Designing a minibinder for a Chloroflexota release factor domain protein

The target is a prokaryotic-type class I peptide chain release factors domain-containing protein from a Chloroflexota bacterium.

Target sequence, possibly a single domain: MNSDETQCWIHFLYLTDQELMELCIFDRFRANGPGGQKKNKTDSAVRIRHISSGLVGLSTESRSQHVNRIYALRRLRLKIALTLRNTDQDDRGDLEEFVQQTKKRPFKLNIRDPRYPIIVASLFDELSVNDWKISITAKKIGITSSALNKFLRSNPEVWRTLSSLL

Starting binder, 88 residues: SSSAAEINELLRELKKQLKELEKEIEKLEAAAASASGGGDEEAAEERELLAFYKFFARRIKKAIEQGNLKEMQKAIRFFRLFRRSRSQ

The site combines the target's His11, Phe12, Tyr14, Leu15 and Leu23 with nearby acidic residues. The starting binder meets it with Glu48, Ala51, Phe52, Phe55 and Arg58 from helix 2 and Phe78 from helix 3. All structures and binding effects here are a prediction model's plausible guesses, not measurements.

Each variant mutates the parent sequence, meaning the best binder so far, and only predicted gains are carried forward.

1. Problem: What do Phe52Lys, Phe56Gly and Arg59Gly do in helix 2? Solution: The variant is predicted to bind more weakly and cannot be placed reliably. Binder Phe52 originally rests against target His11 and Phe12, while the other two positions only graze the site. Lost aromatic packing and a helix loosened by glycines are both plausible causes.

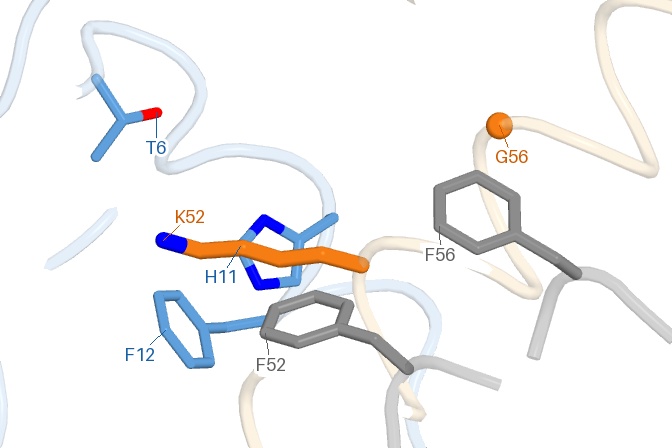
Phe52Lys and Phe56Gly, with old side chains gray, new ones orange, and target Thr6, His11 and Phe12 blue. Dashes in these pictures mark polar contacts in a single prediction; only those that persist from model to model count as bonds in the text.

2. Problem: How does Leu81Gln in helix 3 fare? Solution: It gives a predicted gain and is kept. The leucine only brushes target Asp88 and Asp90. Glutamine fits against target Cys8, His11 and Asp88, hydrogen bonding to His11 and the Asp88 backbone. An amide apparently suits this polar spot, even though binder Ala51 loses its contact with target Leu15.

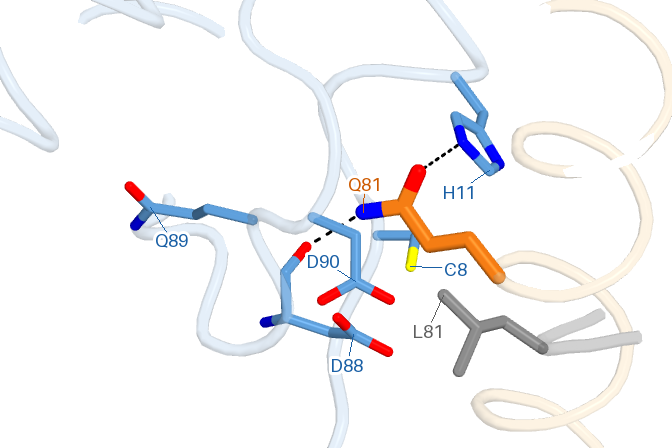
Leu81Gln beside target Cys8, His11 and Asp88.

3. Problem: What follows from Phe55Ser in helix 2 and Ser87Gly in the terminal loop? Solution: The variant is predicted to bind more tightly and becomes the parent sequence. Serine gives up most of the ring's contact with target Tyr14 and Leu15, and position 87 has no lasting partner either way. However, binder Ala51 regains target Leu15, binder Arg59 pairs with target Asp94, and binder Lys74 meets target Gly93. The smaller side chain may let the helices settle differently, although binder Gln81 loses its bond to target His11.

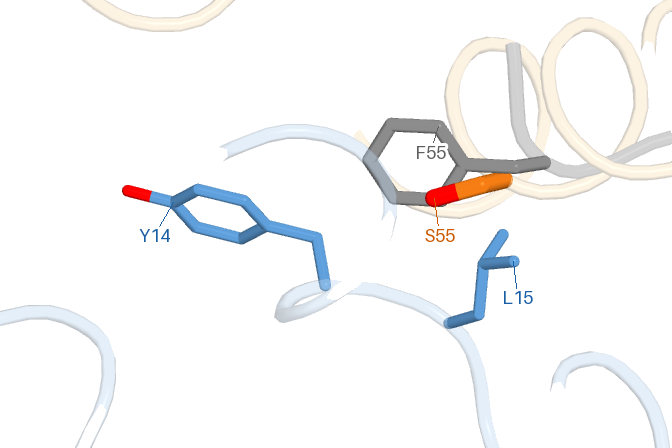
Phe55Ser beside target Tyr14 and Leu15.

4. Problem: What about Glu48Leu and Phe56Leu in helix 2, with Glu71Arg in helix 3? Solution: The predicted loss is large, and no dependable complex emerges. Binder Glu48 lies against target Phe12 and Leu23 and makes a hydrogen bond to target Ser52 that a leucine side chain cannot. Binder Phe56 covers target His11. Any relief of repulsion between binder Glu71 and target Glu97 fails to compensate.

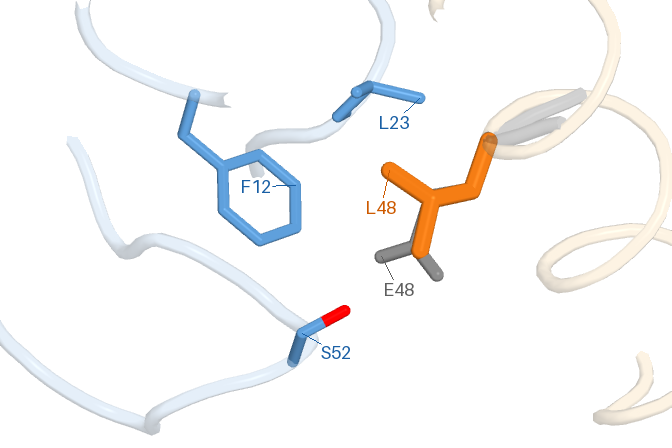
Glu48Leu overlaid on the parent's pose, with target Phe12, Leu23 and Ser52.

5. Problem: How does helix 3 respond to Lys74Leu, Phe82Ser and Arg84Ile? Solution: Predicted binding is far weaker, and the binder's position becomes uncertain. In the parent sequence, Lys74 forms salt bridges with target Asp94 and Glu97, Arg84 pairs with target Asp88, and Phe82 touches target His11. Hydrophobic replacements probably suit these acids poorly, and serine removes a ring as well.

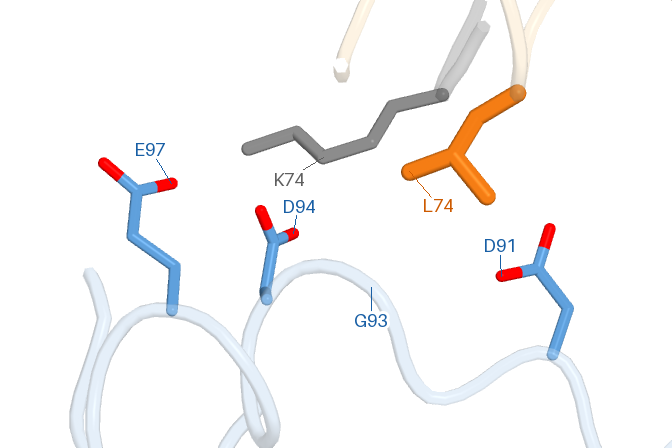
Lys74Leu overlaid on the parent's pose, with target Gly93, Asp94 and Glu97.

6. Problem: What does Arg47Lys do in helix 2? Solution: Predicted binding is essentially unchanged, so the parent sequence stays. Arginine skims target Glu22 and Leu23, whereas lysine hydrogen bonds to the Glu22 backbone. Binder Arg77 meanwhile loses its packing and salt bridge with target Asp91, which may cancel the benefit.

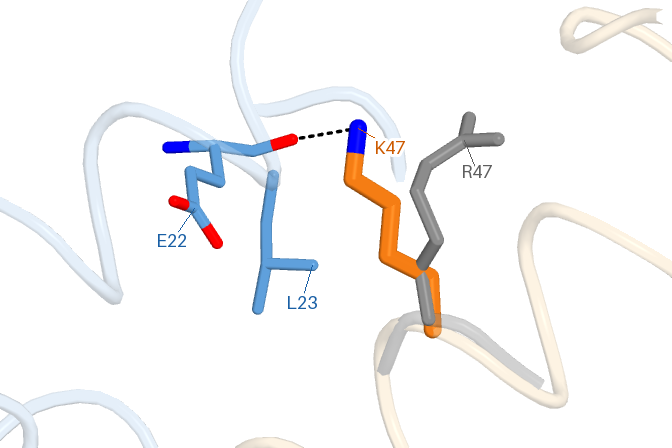
Arg47Lys beside target Glu22 and Leu23.

7. Problem: What comes of Gln81Glu and Arg86Ala in helix 3? Solution: They bring a large predicted loss, with no trustworthy bound arrangement. Binder Gln81 sits against target Cys8, while binder Arg86 has no steady partner. Both mutations make the binder more negative, a likely disadvantage near the target's acidic loop from Asp88 to Asp91.

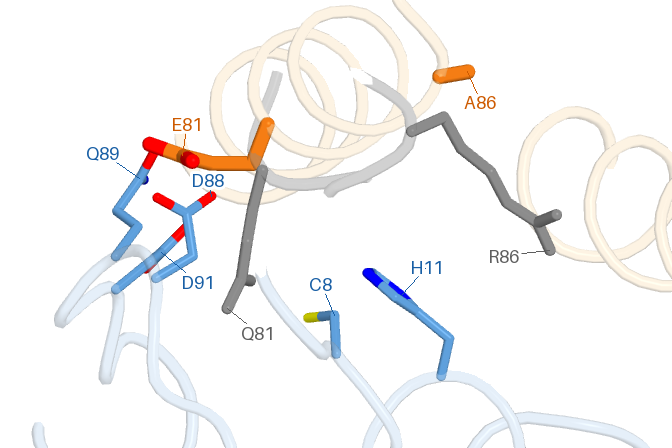
Gln81Glu and Arg86Ala overlaid on the parent's pose, with target Cys8, Asp88 and Asp91.

8. Problem: How do Phe52Tyr, Phe56Trp and Arg59Val fare in helix 2? Solution: This variant is predicted to bind much more weakly, and its placement is unresolved. Binder Phe52 nestles among target His11, Phe12 and Leu15, and binder Phe56 also meets that histidine. Larger rings may crowd the patch, and valine cannot keep arginine's salt bridge to target Asp94.

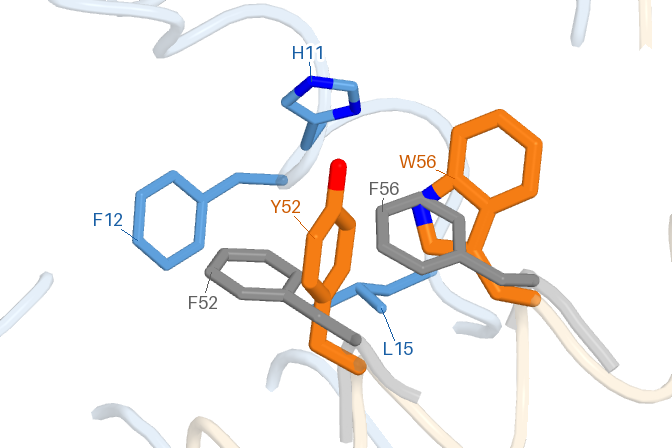
Phe52Tyr and Phe56Trp overlaid on the parent's pose, with target His11, Phe12 and Leu15.

9. Problem: What happens with Arg47Phe in helix 2, plus Phe78Arg and Phe82Gln in helix 3? Solution: A large predicted loss follows, without a reliable complex. Binder Arg47 makes little contact, but both phenylalanines lean on target His11, and Phe78 also reaches target Tyr14. Removing both rings may uncover too much of this patch, though no single mutation can be blamed.

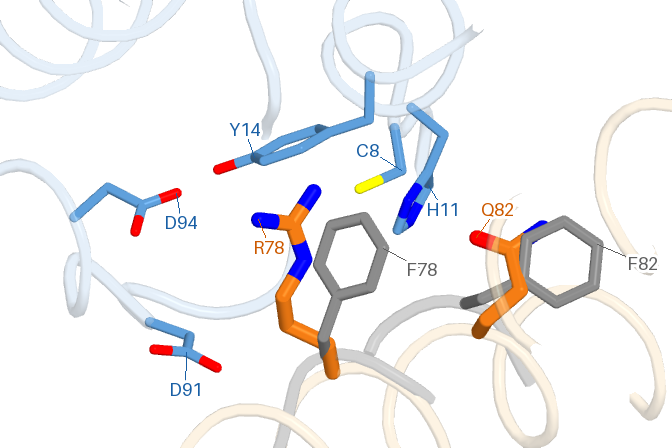
Phe78Arg and Phe82Gln overlaid on the parent's pose, with target His11, Tyr14 and Asp91.

10. Problem: What is the effect of Arg84Thr in helix 3 and Gly87Lys in the terminal loop? Solution: The pair is predicted to bind far more weakly and has no well-defined placement. Short, neutral threonine cannot reproduce arginine's salt bridge to target Asp88. That seems the likelier cause, since binder Gly87 has no persistent contact, but the two are not tested separately.

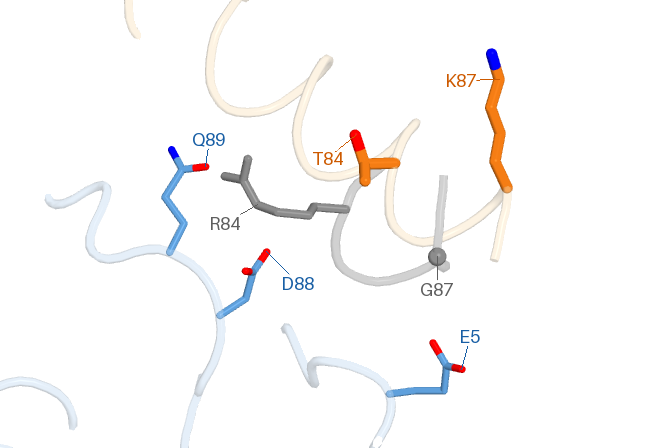
Arg84Thr and Gly87Lys overlaid on the parent's pose, with target Glu5, Asp88 and Gln89.

11. Problem: What about Glu45Arg in helix 2, with Lys74His and Phe78Arg in helix 3? Solution: The result is a predicted gain, and all three are kept. Position 45, previously out of contact, grazes target Met1. Binder His74 stays against target Gly93 but gives up the salt bridges to target Asp94 and Glu97. Binder Arg78 keeps the packing on target Tyr14 but not His11, and binder Ser55 gains a hydrogen bond to that tyrosine's backbone. This bond and a more positive binder may help, though the contacts do not fully explain the gain.

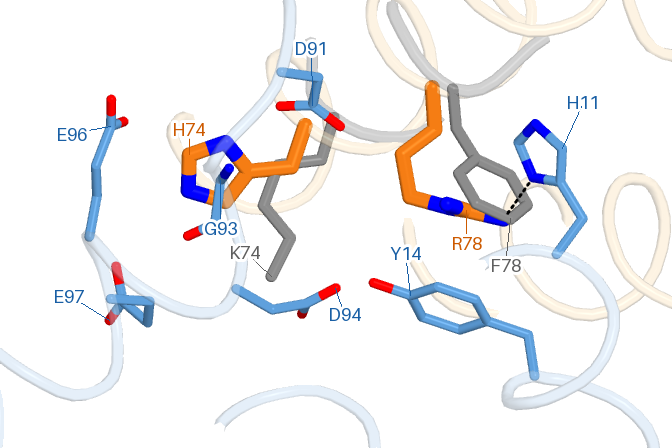
Lys74His and Phe78Arg beside target Tyr14, Gly93, Asp94 and Glu97.

12. Problem: What do Ser55Phe and Phe56Leu do in helix 2? Solution: Predicted binding falls sharply. Position 55 trades its hydrogen bond to the backbone of target Tyr14 for packing on that residue, and position 56 loses hold of target His11. Either change could matter, and a new hydrogen bond from binder Arg78 to target Tyr14 does not offset them.

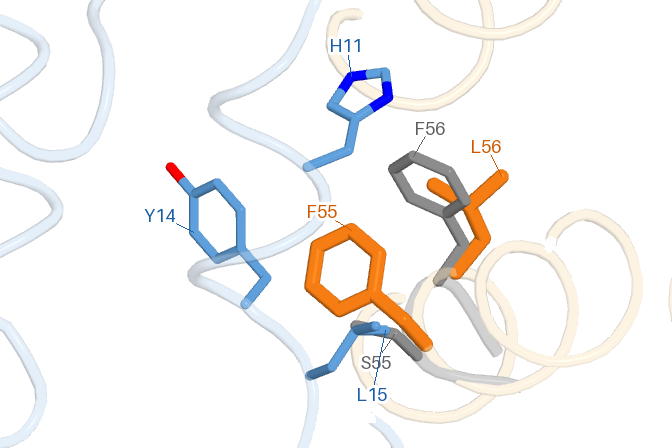
Ser55Phe and Phe56Leu beside target His11, Tyr14 and Leu15.

13. Problem: How does Phe56Trp in helix 2 combine with Arg78Tyr and Arg84His in helix 3? Solution: Together they give a large predicted loss. Binder Tyr78 retains target Tyr14 and adds packing and a hydrogen bond with target His11. However, position 56 leaves that histidine, position 84 loses salt bridges to target Asp88 and Asp90, and binder Gln81 releases the Asp88 backbone. These losses appear to outweigh the tyrosine's contacts.

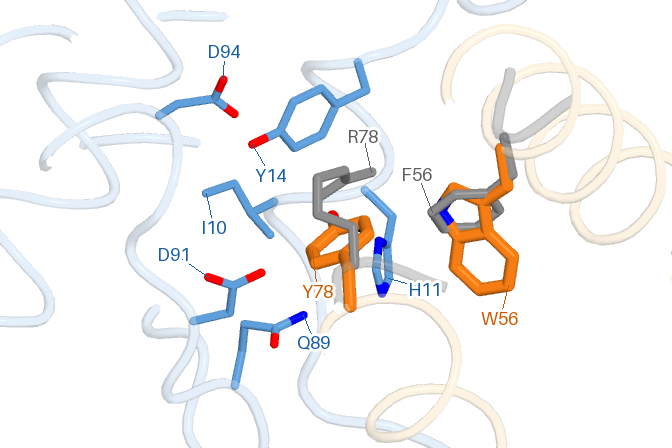
Arg78Tyr and Phe56Trp beside target His11, Tyr14 and Asp91.

14. Problem: What follows from Lys70Arg, Gln81Glu and Phe82Gly in helix 3? Solution: The variant is predicted to bind more weakly. Position 70 stays marginal, and glycine removes the ring against target His11. Binder Glu81 loses glutamine's bond to the target Asp88 backbone and sits near target Asp91, where repulsion is likely. Although binder Arg78 pairs with that aspartate, binder Arg84 loses its salt bridges.

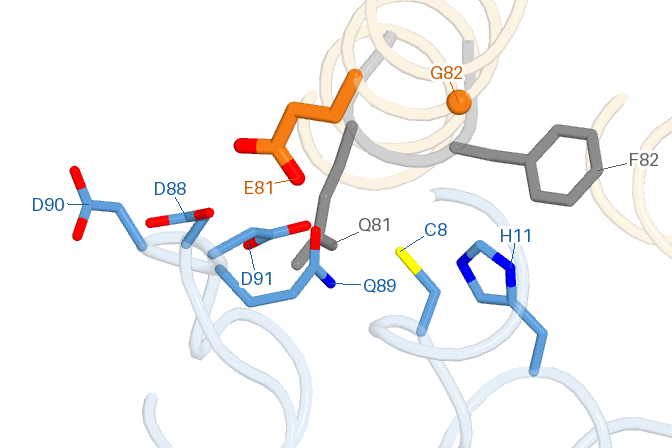
Gln81Glu and Phe82Gly beside target His11, Asp88, Asp90 and Asp91.

15. Problem: What happens with Ser55Gln in helix 2, plus His74Arg and Arg78His in helix 3? Solution: Predicted binding holds about level, and the parent sequence stays. Binder Arg74 adds salt bridges to target Asp94 and Glu97. Binder His78 keeps target Tyr14, touches target His11 and hydrogen bonds to target Asp91. Binder Gln55 lies against target Tyr14 and Leu15 but lacks serine's backbone bond, perhaps offsetting those additions.

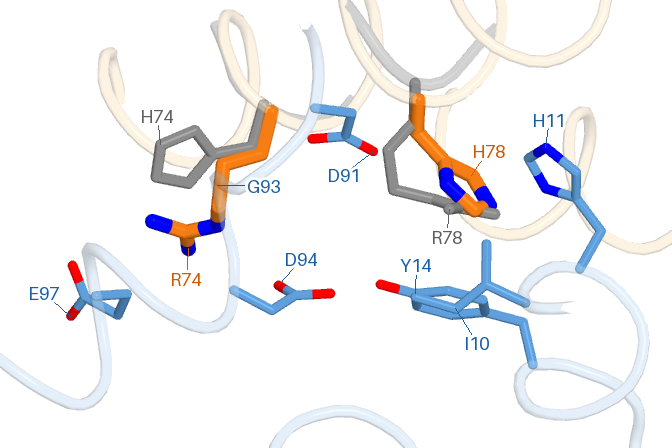
His74Arg and Arg78His beside target His11, Tyr14, Asp91, Asp94 and Glu97.

16. Problem: How do Ala44Ile and Lys54Arg in helix 2 fare with Ser85Asp in helix 3? Solution: The variant is predicted to bind more tightly and becomes the parent sequence. Isoleucine reaches target Leu23 and Ile51, hydrophobic residues that alanine misses, while position 54 still only brushes target Glu19. Binder Asp85 turns a glancing contact into packing on target Cys8 and a hydrogen bond to target His11. Binder Gln81 shifts toward target Gln89 and the Asp90 backbone, and binder Arg84 loses its bridge to target Asp88. Positions 44 and 85 plausibly contribute, though neither is isolated.

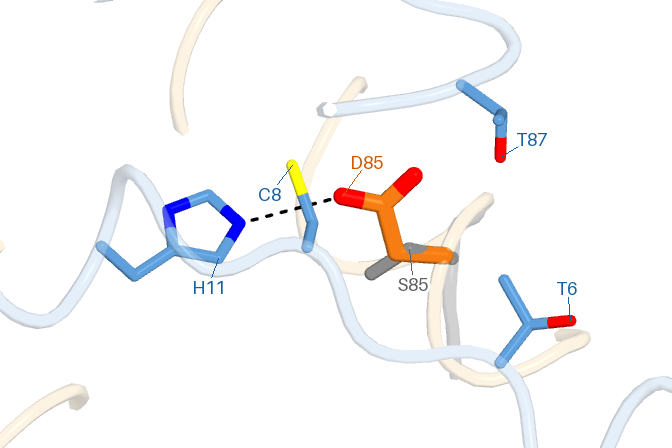
Ser85Asp beside target Thr6, Cys8, His11 and Thr87.

17. Problem: What comes of Ala32Leu in helix 1 and Phe82Leu in helix 3? Solution: They produce a predicted loss. Position 32 stays out of contact, and binder Leu82 still touches target His11. Binder Arg78 leaves target Tyr14 for the Asp91 backbone, binder Arg59 moves onto that tyrosine, and binder Gln81 gains target Cys8 but releases the Asp90 backbone. Leucine may fit less well than a flat ring, but these mixed changes leave the cause unclear.

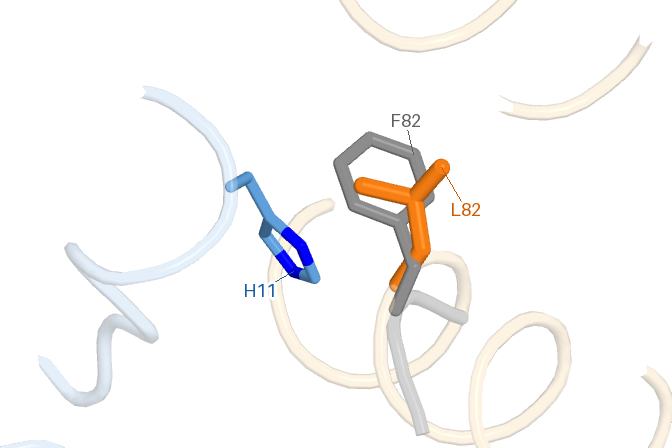
Phe82Leu beside target His11.

The best design is variant 16, predicted to bind far more tightly than the start, with a confidently modelled interface. It carries Ala44Ile, Glu45Arg, Lys54Arg, Phe55Ser, Lys74His, Phe78Arg, Leu81Gln, Ser85Asp and Ser87Gly.

Final sequence: SSSAAEINELLRELKKQLKELEKEIEKLEAAAASASGGGDEEAIRERELLAFYRSFARRIKKAIEQGNLKEMQHAIRRFRQFRRDRGQ

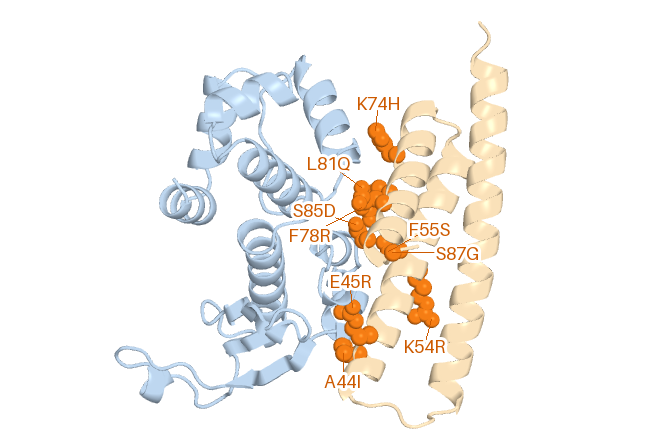
The final complex, with the target pale blue, the binder pale orange and side chains that differ from the start as orange spheres.

On binder helix 2, the predictions favor hydrophobic packing: Ile44 on target Leu23 and Ile51, Ala51 on target Leu15, and Phe52 among target His11, Phe12 and Leu15. Polar binder residues surround it, with Glu48 bonding to target Ser52, small Ser55 to the target Tyr14 backbone, and Arg58 and Arg59 pairing with target Glu19 and Asp94.

On helix 3, they favor binder Arg78, aromatic Phe82 and Asp85 around target His11. The target's acidic stretch suits basic or neutral polar side chains, here binder His74, Arg77, Gln81 and Arg84. Only the glutamine's predicted benefit is shown by a single mutation.

The predictions argue against glutamate at binder position 81 and against replacing Phe52, Phe56, Arg59, Phe82 or Arg84. Every variant with such a change shows a predicted loss, though always alongside other mutations.